# Designing a minibinder for a gp53-like tail fiber domain

Target, a putative tail fiber protein with a gp53-like C-terminal domain, from Enterobacteriaceae: MSFFELSGIGTDNLIAKFPNGLIIQVFRRSFVNSATVAVPVITPTTYPTPFPSGLWGVFATKSTYAQVSMSCESATSTGFNIVTVLNTGAGGAATASSAYFIALGY

Starting binder, a three-helix minibinder: MSLKELKKQLKEGAEQVIEEEGIQDLEAALKVLRKMKEESDEGNSEENQEIMELVIDVLEEVVES

Structure prediction before any mutation:
Amino acid sequence: MSFFELSGIGTDNLIAKFPNGLIIQVFRRSFVNSATVAVPVITPTTYPTPFPSGLWGVFATKSTYAQVSMSCESATSTGFNIVTVLNTGAGGAATASSAYFIALGY
Amino acid sequence: MSLKELKKQLKEGAEQVIEEEGIQDLEAALKVLRKMKEESDEGNSEENQEIMELVIDVLEEVVES
């Protein structure tokens, strides 16, 4: 018999562990936008807690600027890379942004 | 795991929480998920939107039934 474990309410790091083993994590992370067309910028990050049995998937719930693509890459049970690529524009100094992410696993 | 299996696992897990503990913690989790949704939507990823909406919709269905 498992309990529902919920932590991080009102913070940028929600961890919800369901009694059937499903784990959902919602968290806000900062990252750097690519400032050079076709040149990716990688911001490594971690989940609020590692998935003990494995990751199903991690998804961004907010996009960045329209000219910048963002993806969640190289995901493992402990973390992933936030990858941005500038698609168009003149480029410039890299800027910072933040977004919410939802990760699901067990 | 497929989206269909995710929906099933989430629904079954949430139903067990309600049966054993009640709805208060699920409602608290829903508030966070709704804030996430309110701040997100630039509209450029169908997959992200689908996952976010599936999780919220399933939990709302279970809590509100």
């Amino acid at each position: 018999m498992s309990f529902f474990e919920l932590s991080g309410i009102g913070t940028d790091n929600l961890i919800a562990k369901f009694p059937n083993g499903l784990i959902i994590q919602v968290f806000r992370r900062s990252f750097v936008n690519s400032a050079t067309v076709a040149v990716p910028v990688i911001t490594p990050t971690t989940y609020p807690t590692p998935f003990p049995s494995g990751l199903w998937g991690v998804f961004a719930t907010k996009s960045t600027y329209a000219q910048v693509s963002m993806s969640c890459e190289s995901a493992t049970s402990t973390g992933f890379n936030i990858v941005t690529v500038l698609n168009t524009g003149a480029g410039g100094a890299a800027t910072a942004s933040s977004a919410y992410f939802i990760a699901l696993g067990y | 795991m497929s989206l269909k299996e995710l929906k099933k696992q989430l629904k079954e897990g949430a139903e067990q929480v309600i049966e054993e503990e009640g709805i208060q913690d699920l409602e608290a989790a829903l508030k966070v998920l709704r804030k996430m949704k309110e701040e997100s939507d630039e509209g450029n990823s169908e997959e992200n939107q689908e996952i976010m909406e599936l999780v919220i919709d399933v939990l709302e269905e279970v809590v509100e039934s």

The target site is a largely hydrophobic face of strands, including Phe18, Leu22, Val26, Trp56, Phe59 and Ile102. Around it lie Arg28, the N-terminal segment and loops at Pro19–Asn20 and Thr61–Ser63.

All structures and binding effects here are computed, and none has been tested experimentally. Each step alters the incumbent, the best design so far, which stays in place unless beaten.

## Step 1: Leu10Gln + Gln16Tyr

Problem: In helix 1, Leu10 rests against target Phe18 and Leu22, and Gln16 against target Pro19. Which way, if any, would these substitutions move predicted binding?

Solution: Sharply downward. No reliable bound arrangement emerges. A polar amide probably suits Leu10's hydrophobic patch poorly, though the tyrosine may also contribute.

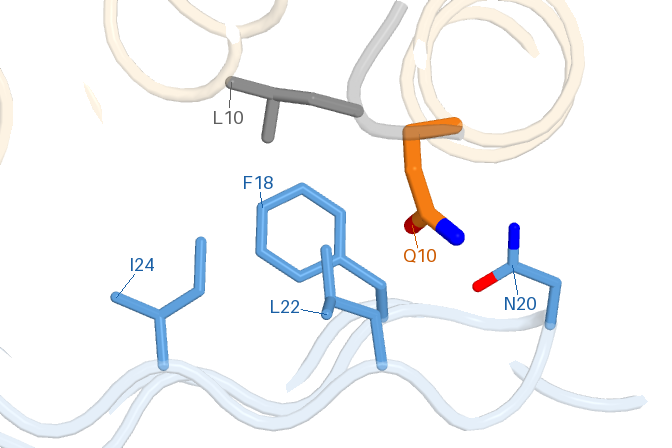
Leu10Gln near target Phe18, Asn20, Leu22 and Ile24, with the old side chain gray, the new one orange and target residues blue. Each close-up shows one of several predicted models, with close polar atoms joined by dashes; the discussion ignores those that don't recur across predictions.

## Step 2: Gly13Glu + Glu20Ser

Problem: In helix 1, Gly13 grazes target Phe18, Pro19 and Asn20, while Glu20 grazes target Ser2. What outcome would you anticipate?

Solution: A large predicted decline. Glu13 presses on target Phe18 and Asn20, Ser20 finds no lasting partner, and binder Gln9 loses its backbone hydrogen bond to Asn20. Glutamate may crowd the space glycine leaves open.

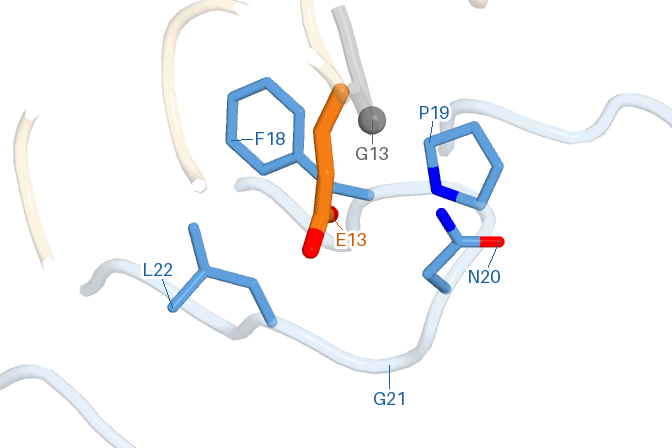
Gly13Glu beside target Phe18, Pro19, Asn20 and Leu22.

## Step 3: Met36Gln

Problem: Met36 in helix 2 contacts target Val26, Thr61, Tyr100 and Ile102. Would glutamine strengthen the modeled grip?

Solution: No, it stays roughly where it was. Gln36 keeps Val26 and Tyr100, while binder Glu39 trades its salt bridge with target Arg28 for a hydrogen bond to Tyr100. Similar length may let glutamine stand in for methionine.

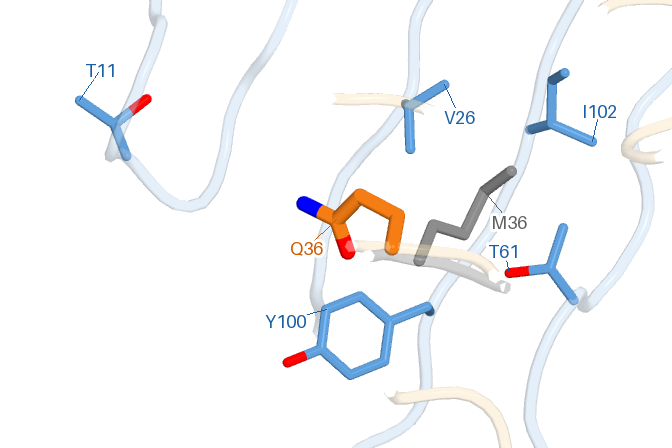
Met36Gln among target Val26, Thr61, Tyr100 and Ile102.

## Step 4: Glu42Asp

Problem: Glu42, in the loop after helix 2, has no lasting target contact. Is aspartate an upgrade?

Solution: No, more of a predicted sidegrade. Asp42 also stays clear of the target and keeps the same charge, which likely explains the tolerance.

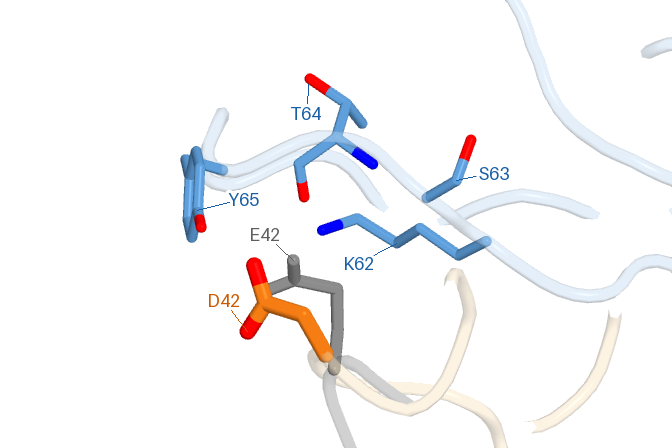
Glu42Asp near target Lys62, Ser63, Thr64 and Tyr65.

## Step 5: Glu42Gln + Ile51Leu

Problem: Glu42 is off the interface, while Ile51 in helix 3 lies against target Trp56 and Phe59. In what direction, if any, would predicted binding move?

Solution: Far downward. Gln42 remains unengaged. Leu51 adds target Leu104, but binder Glu47 loses target Phe59 and binder Val55 loses target Ile102. Leucine's different branching may unsettle helix 3, though the substitutions are not tested separately.

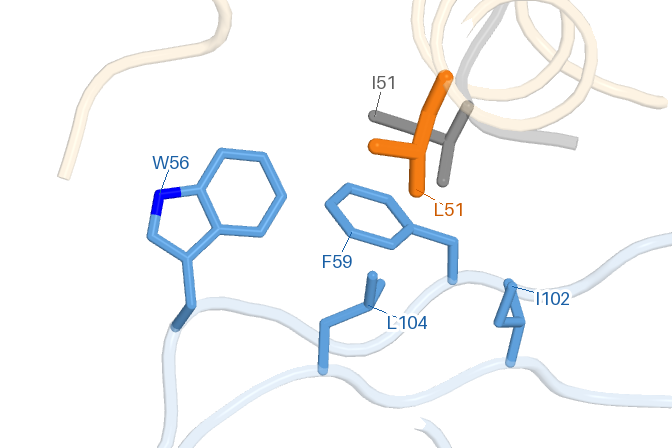
Ile51Leu against target Trp56, Phe59, Ile102 and Leu104.

## Step 6: Glu20Gln + Asp25Lys

Problem: Glu20 brushes target Ser2, and Asp25 in helix 2 touches target Phe4 and Leu6. What would you expect from this pair?

Solution: A predicted improvement, and both substitutions enter the incumbent. Gln20 hydrogen-bonds to Ser2's backbone, Lys25 keeps Phe4, and binder Glu21 gains target Phe3. An amide can donate a hydrogen bond where a carboxylate cannot, and lysine's hydrocarbon stem may suit an aromatic neighbor. Either could be responsible.

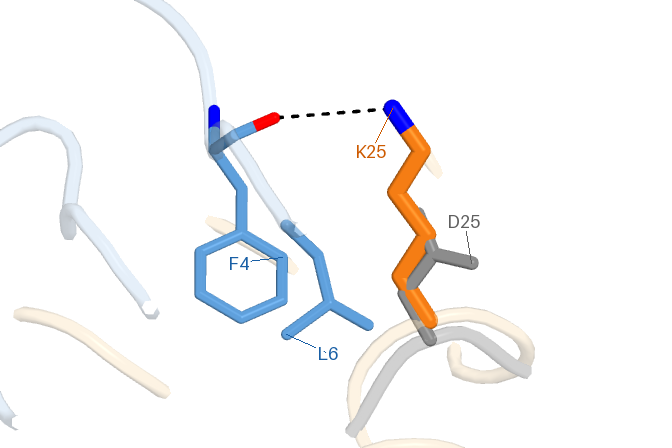
Asp25Lys beside target Phe4 and Leu6.

## Step 7: Leu10Met + Asn48Ile

Problem: Leu10 contacts target Phe18 and Leu22. Asn48 in helix 3 touches target Phe59 and Ala60, hydrogen-bonding to the latter's backbone. Would these substitutions tighten the grip?

Solution: No, the modeled grip weakens greatly. Met10 loses Phe18. Ile48 spreads across target Ala60, Thr61, Tyr100, Phe101 and Ile102 but forfeits the hydrogen bond. The wider packing apparently cannot replace what is lost.

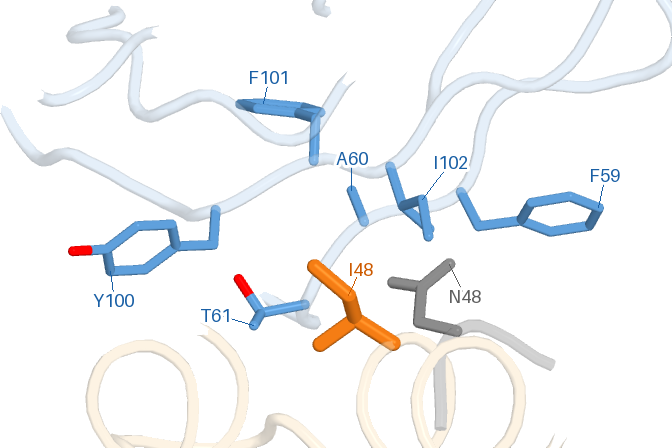
Asn48Ile near target Phe59, Ala60, Thr61, Tyr100 and Ile102, with the old binder superimposed on the new pose.

## Step 8: Glu21Leu

Problem: Glu21, in the loop after helix 1, touches target Phe3 and hydrogen-bonds to the backbone of target Phe4. Is leucine an upgrade?

Solution: No, a major predicted downgrade. Leu21 lies against Phe4 but cannot supply that bond, and binder Gln20 loses its bond to target Ser2. Glutamate probably helps anchor the target's N-terminal segment.

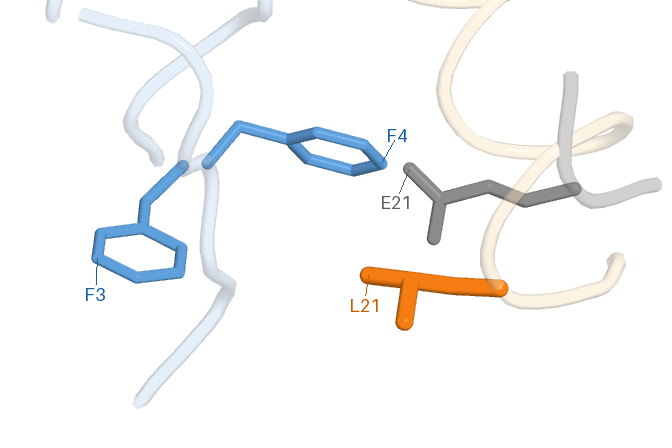
Glu21Leu beside target Phe3 and Phe4.

## Step 9: Gln16Met + Val55Leu

Problem: Gln16 touches target Pro19, and Val55 in helix 3 touches target Ile102. Which way, if any, would predicted binding go?

Solution: Downward. Both contacts survive and Met16 adds target Asn20, but binder Glu21 loses its hold on target Phe3 and Phe4. That indirect loss may explain the result.

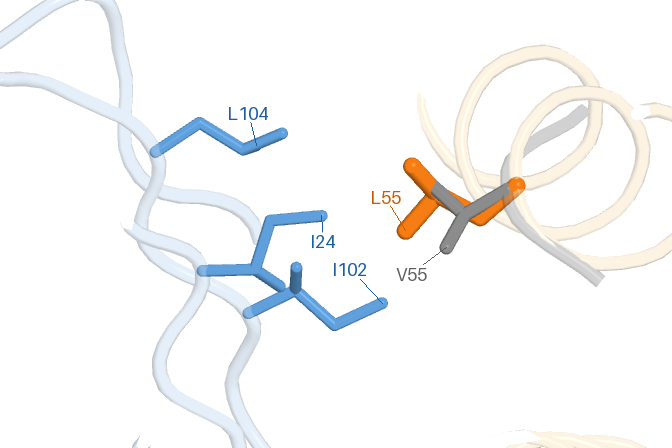
Val55Leu near target Ile24, Ile102 and Leu104.

## Step 10: Leu3Ile + Leu59His

Problem: Leu3 in helix 1 only skims target Trp56, while Leu59 in helix 3 sits against target Phe18. What outcome would you anticipate?

Solution: A steep predicted decline, with no dependable docking arrangement. Polar histidine beside Phe18 is a plausible cause, although isoleucine could also disturb helix 1.

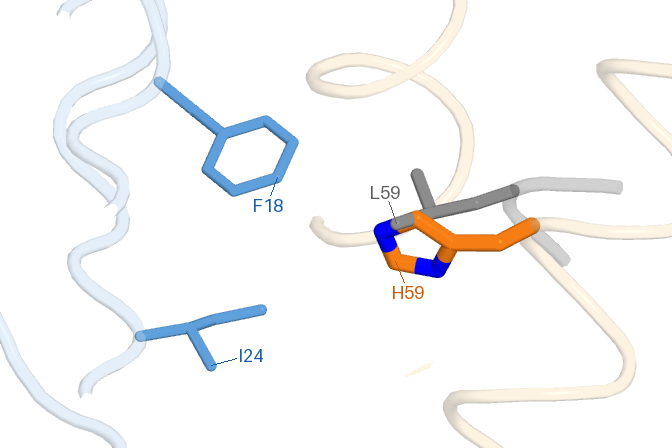
Leu59His near target Phe18 and Ile24.

## Step 11: Val32Phe

Problem: Val32 in helix 2 contacts target Leu14. Would phenylalanine strengthen the grip?

Solution: Yes, predicted binding strengthens, and Phe32 joins the incumbent. The ring keeps Leu14 and reaches target Ile9 and Val26, apparently filling hydrophobic space that valine leaves empty.

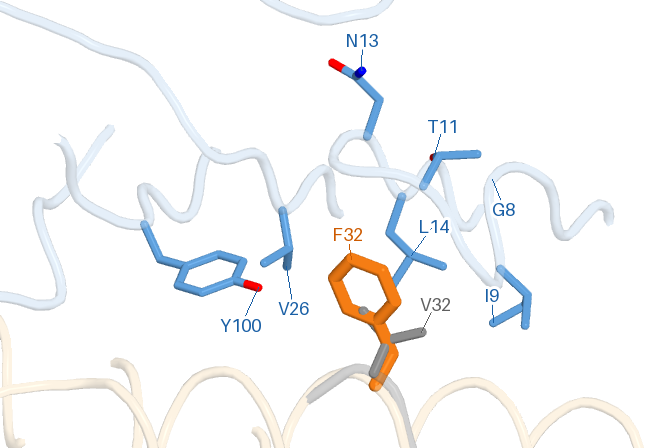
Val32Phe among target Ile9, Thr11, Leu14, Val26 and Tyr100.

## Step 12: Gly22Tyr

Problem: Gly22, in the loop after helix 1, makes no persistent target contact. Is tyrosine an upgrade?

Solution: No, a large predicted downgrade. Tyr22 meets target Phe4, but binder Glu21 loses both target Phe3 and its hydrogen bond to Phe4. The turn may need glycine's flexibility or small size.

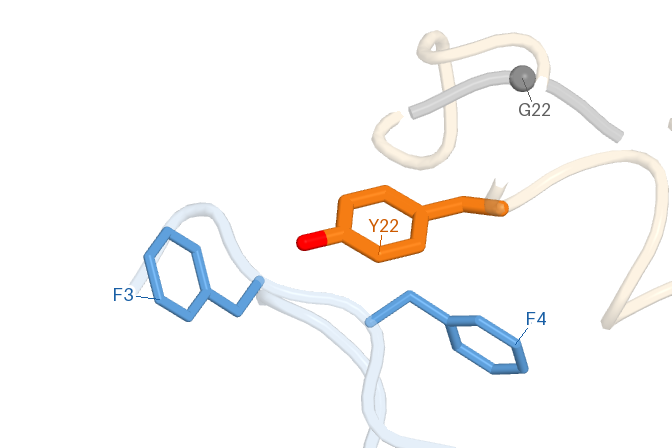
Gly22Tyr beside target Phe3 and Phe4, with the old binder superimposed on the new pose.

## Step 13: Gly43Asp + Ser45Pro

Problem: In the loop after helix 2, Gly43 brushes target Ser63 and Ser45 has no regular partner. Where, if anywhere, would predicted binding move?

Solution: It essentially stays put. Asp43 forms a salt bridge with target Lys62 and Pro45 leans on that lysine. Binder Ser40 loses Lys62 and binder Asn44 loses its bond to Ser63, so the gains and losses may cancel.

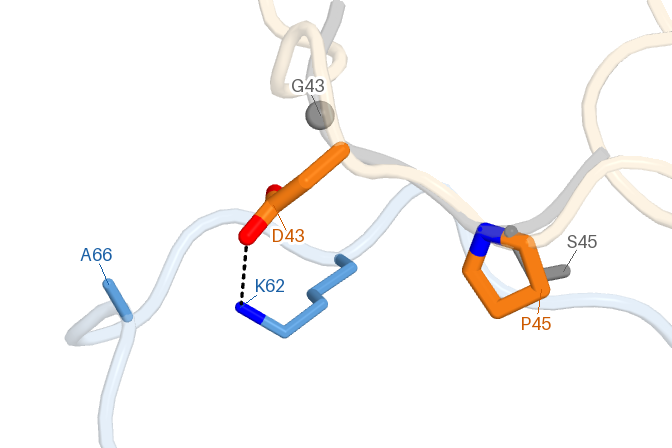
Gly43Asp + Ser45Pro near target Lys62 and Ala66.

## Step 14: Glu39Asp + Ile51Tyr

Problem: Glu39 in helix 2 forms a salt bridge with target Arg28 and a hydrogen bond with target Tyr100. Ile51 touches target Phe59. What would you expect?

Solution: A predicted decline. Asp39 makes neither bond, probably being too short. Tyr51 adds target Trp56, but binder Val55 loses target Ile102, as it does with Leu51. Either substitution could carry the cost.

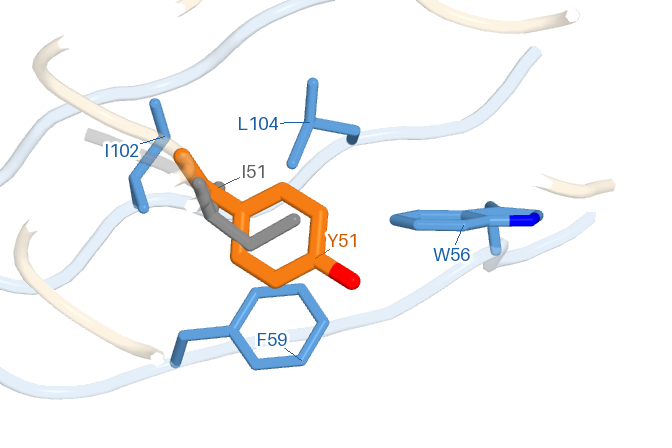
Ile51Tyr against target Trp56, Phe59, Ile102 and Leu104.

## Step 15: Gln16Met + Met52Thr

Problem: Gln16 contacts target Pro19, and Met52 in helix 3 contacts target Thr61. Would this pair firm up the grip?

Solution: No, the modeled grip weakens. Met16 again adds target Asn20, while the shorter Thr52 only grazes Thr61. Binder Gln20 loses target Met1 and Ser2. Both Met16 designs shed contacts with the target's N-terminal segment, which casts suspicion on that methionine without proving it responsible.

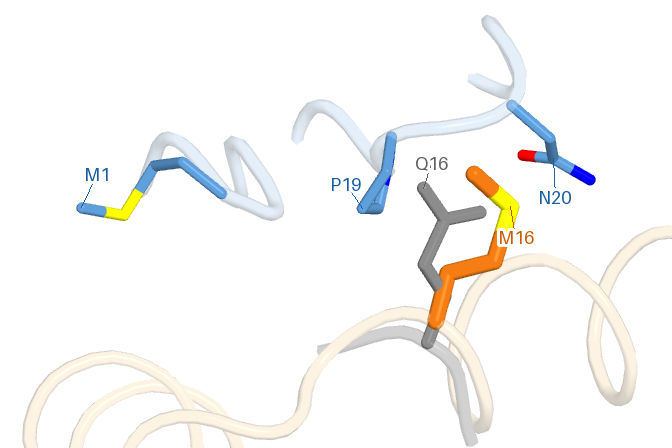
Gln16Met near target Met1, Pro19 and Asn20.

## Step 16: Asp41Ala

Problem: Asp41, in the loop after helix 2, lightly touches target Thr61, Lys62 and Ser63. Is alanine an upgrade?

Solution: No, a predicted sidegrade. Ala41 makes a backbone-to-backbone hydrogen bond with Lys62 and contacts target Ser63, Thr64 and Tyr65. Binder Ser40 and Asn44 lose contacts, suggesting an alternative loop fit of similar worth.

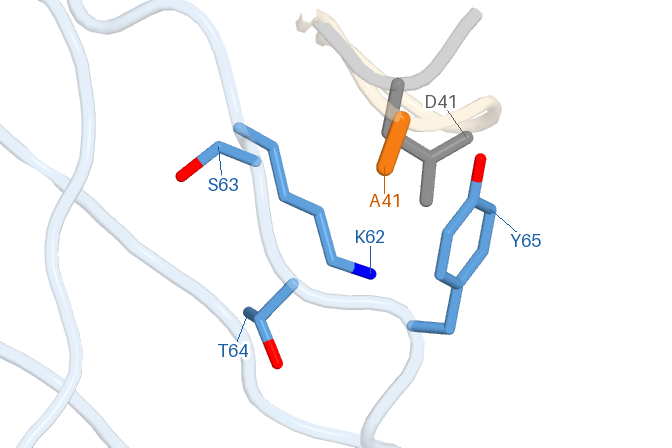
Asp41Ala beside target Lys62, Ser63, Thr64 and Tyr65.

## Step 17: Glu47Ser + Val55Ile

Problem: In helix 3, Glu47 touches target Phe59 and Val55 touches target Ile102. In what direction, if any, would predicted binding shift?

Solution: It holds about level. Ser47 leaves the interface, while Ile55 keeps Ile102 and adds target Ile24. Extra hydrophobic packing may offset the losses, which include binder Glu39's salt bridge.

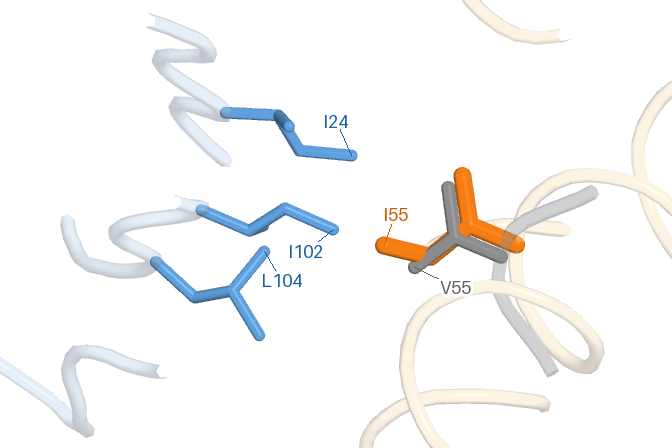
Val55Ile near target Ile24, Ile102 and Leu104.

## Step 18: Glu21Leu + Asp41Leu

Problem: Glu21 touches target Phe3 and bonds to target Phe4's backbone, while Asp41 skims target Thr61 through Ser63. What outcome would you anticipate?

Solution: A large predicted decline. Leu41 makes the same contacts as Ala41, and Leu21 again gives up the hydrogen bond. Glu21Leu is the likelier cause, given its effect alone in step 8.

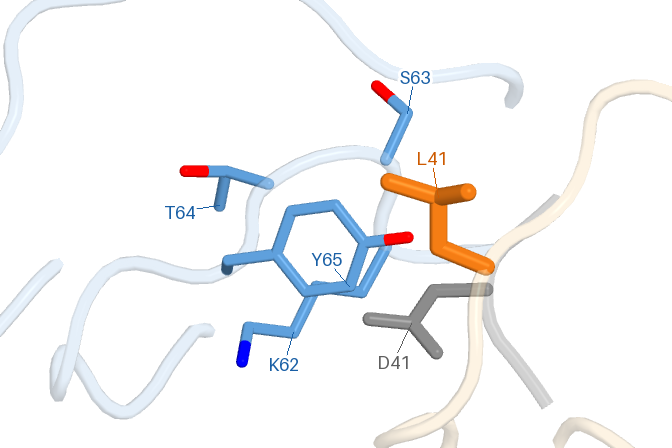
Asp41Leu beside target Lys62, Ser63, Thr64 and Tyr65.

## The resulting design

The best design carries Glu20Gln + Asp25Lys + Val32Phe. It is predicted to bind far better than the starting binder, with a confidently modeled interface.

Final sequence: MSLKELKKQLKEGAEQVIEQEGIQKLEAALKFLRKMKEESDEGNSEENQEIMELVIDVLEEVVES

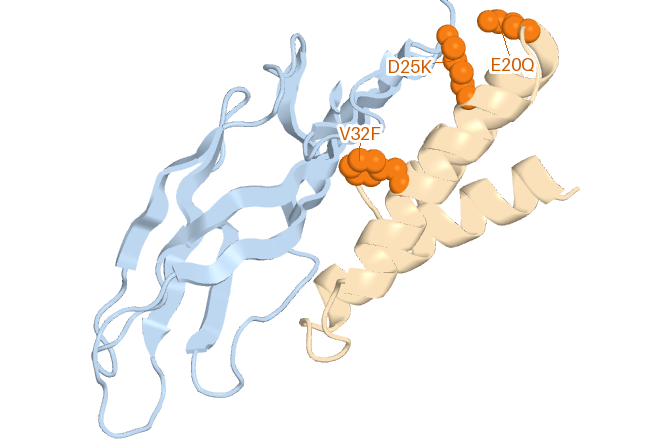
The final complex, with the target pale blue, the binder pale orange and side chains that differ from the start as orange spheres.

## What this target wants

The predictions favor hydrophobic coverage of the strands. Binder Phe32 spans target Ile9, Leu14 and Val26, and binder Leu10, Leu26 and Leu59 surround target Phe18. Binder Leu6 covers target Trp56, Ile51 meets target Phe59, and Val55 meets target Ile102, where isoleucine also appears acceptable.

At the edges, they favor polar side chains that reach the target's backbone: binder Glu21 to Phe4 most clearly, with Gln20 to Ser2 and Asn48 to Ala60 supported only by paired substitutions. Lys25 beside target Phe4 and the long Glu39 beside target Arg28 and Tyr100 are also worth keeping. Binder positions 36, 41 to 43 and 45 tolerate some change without predicted gain.

The models argue against swapping those polar anchors for hydrophobic residues or placing bulk at Gly22. More tentatively, they disfavor enlarging Gly13, reshaping Ile51 and putting polar residues at binder positions 10 or 59. An added contact is no assurance of better predicted binding, especially when it displaces an existing hydrogen bond.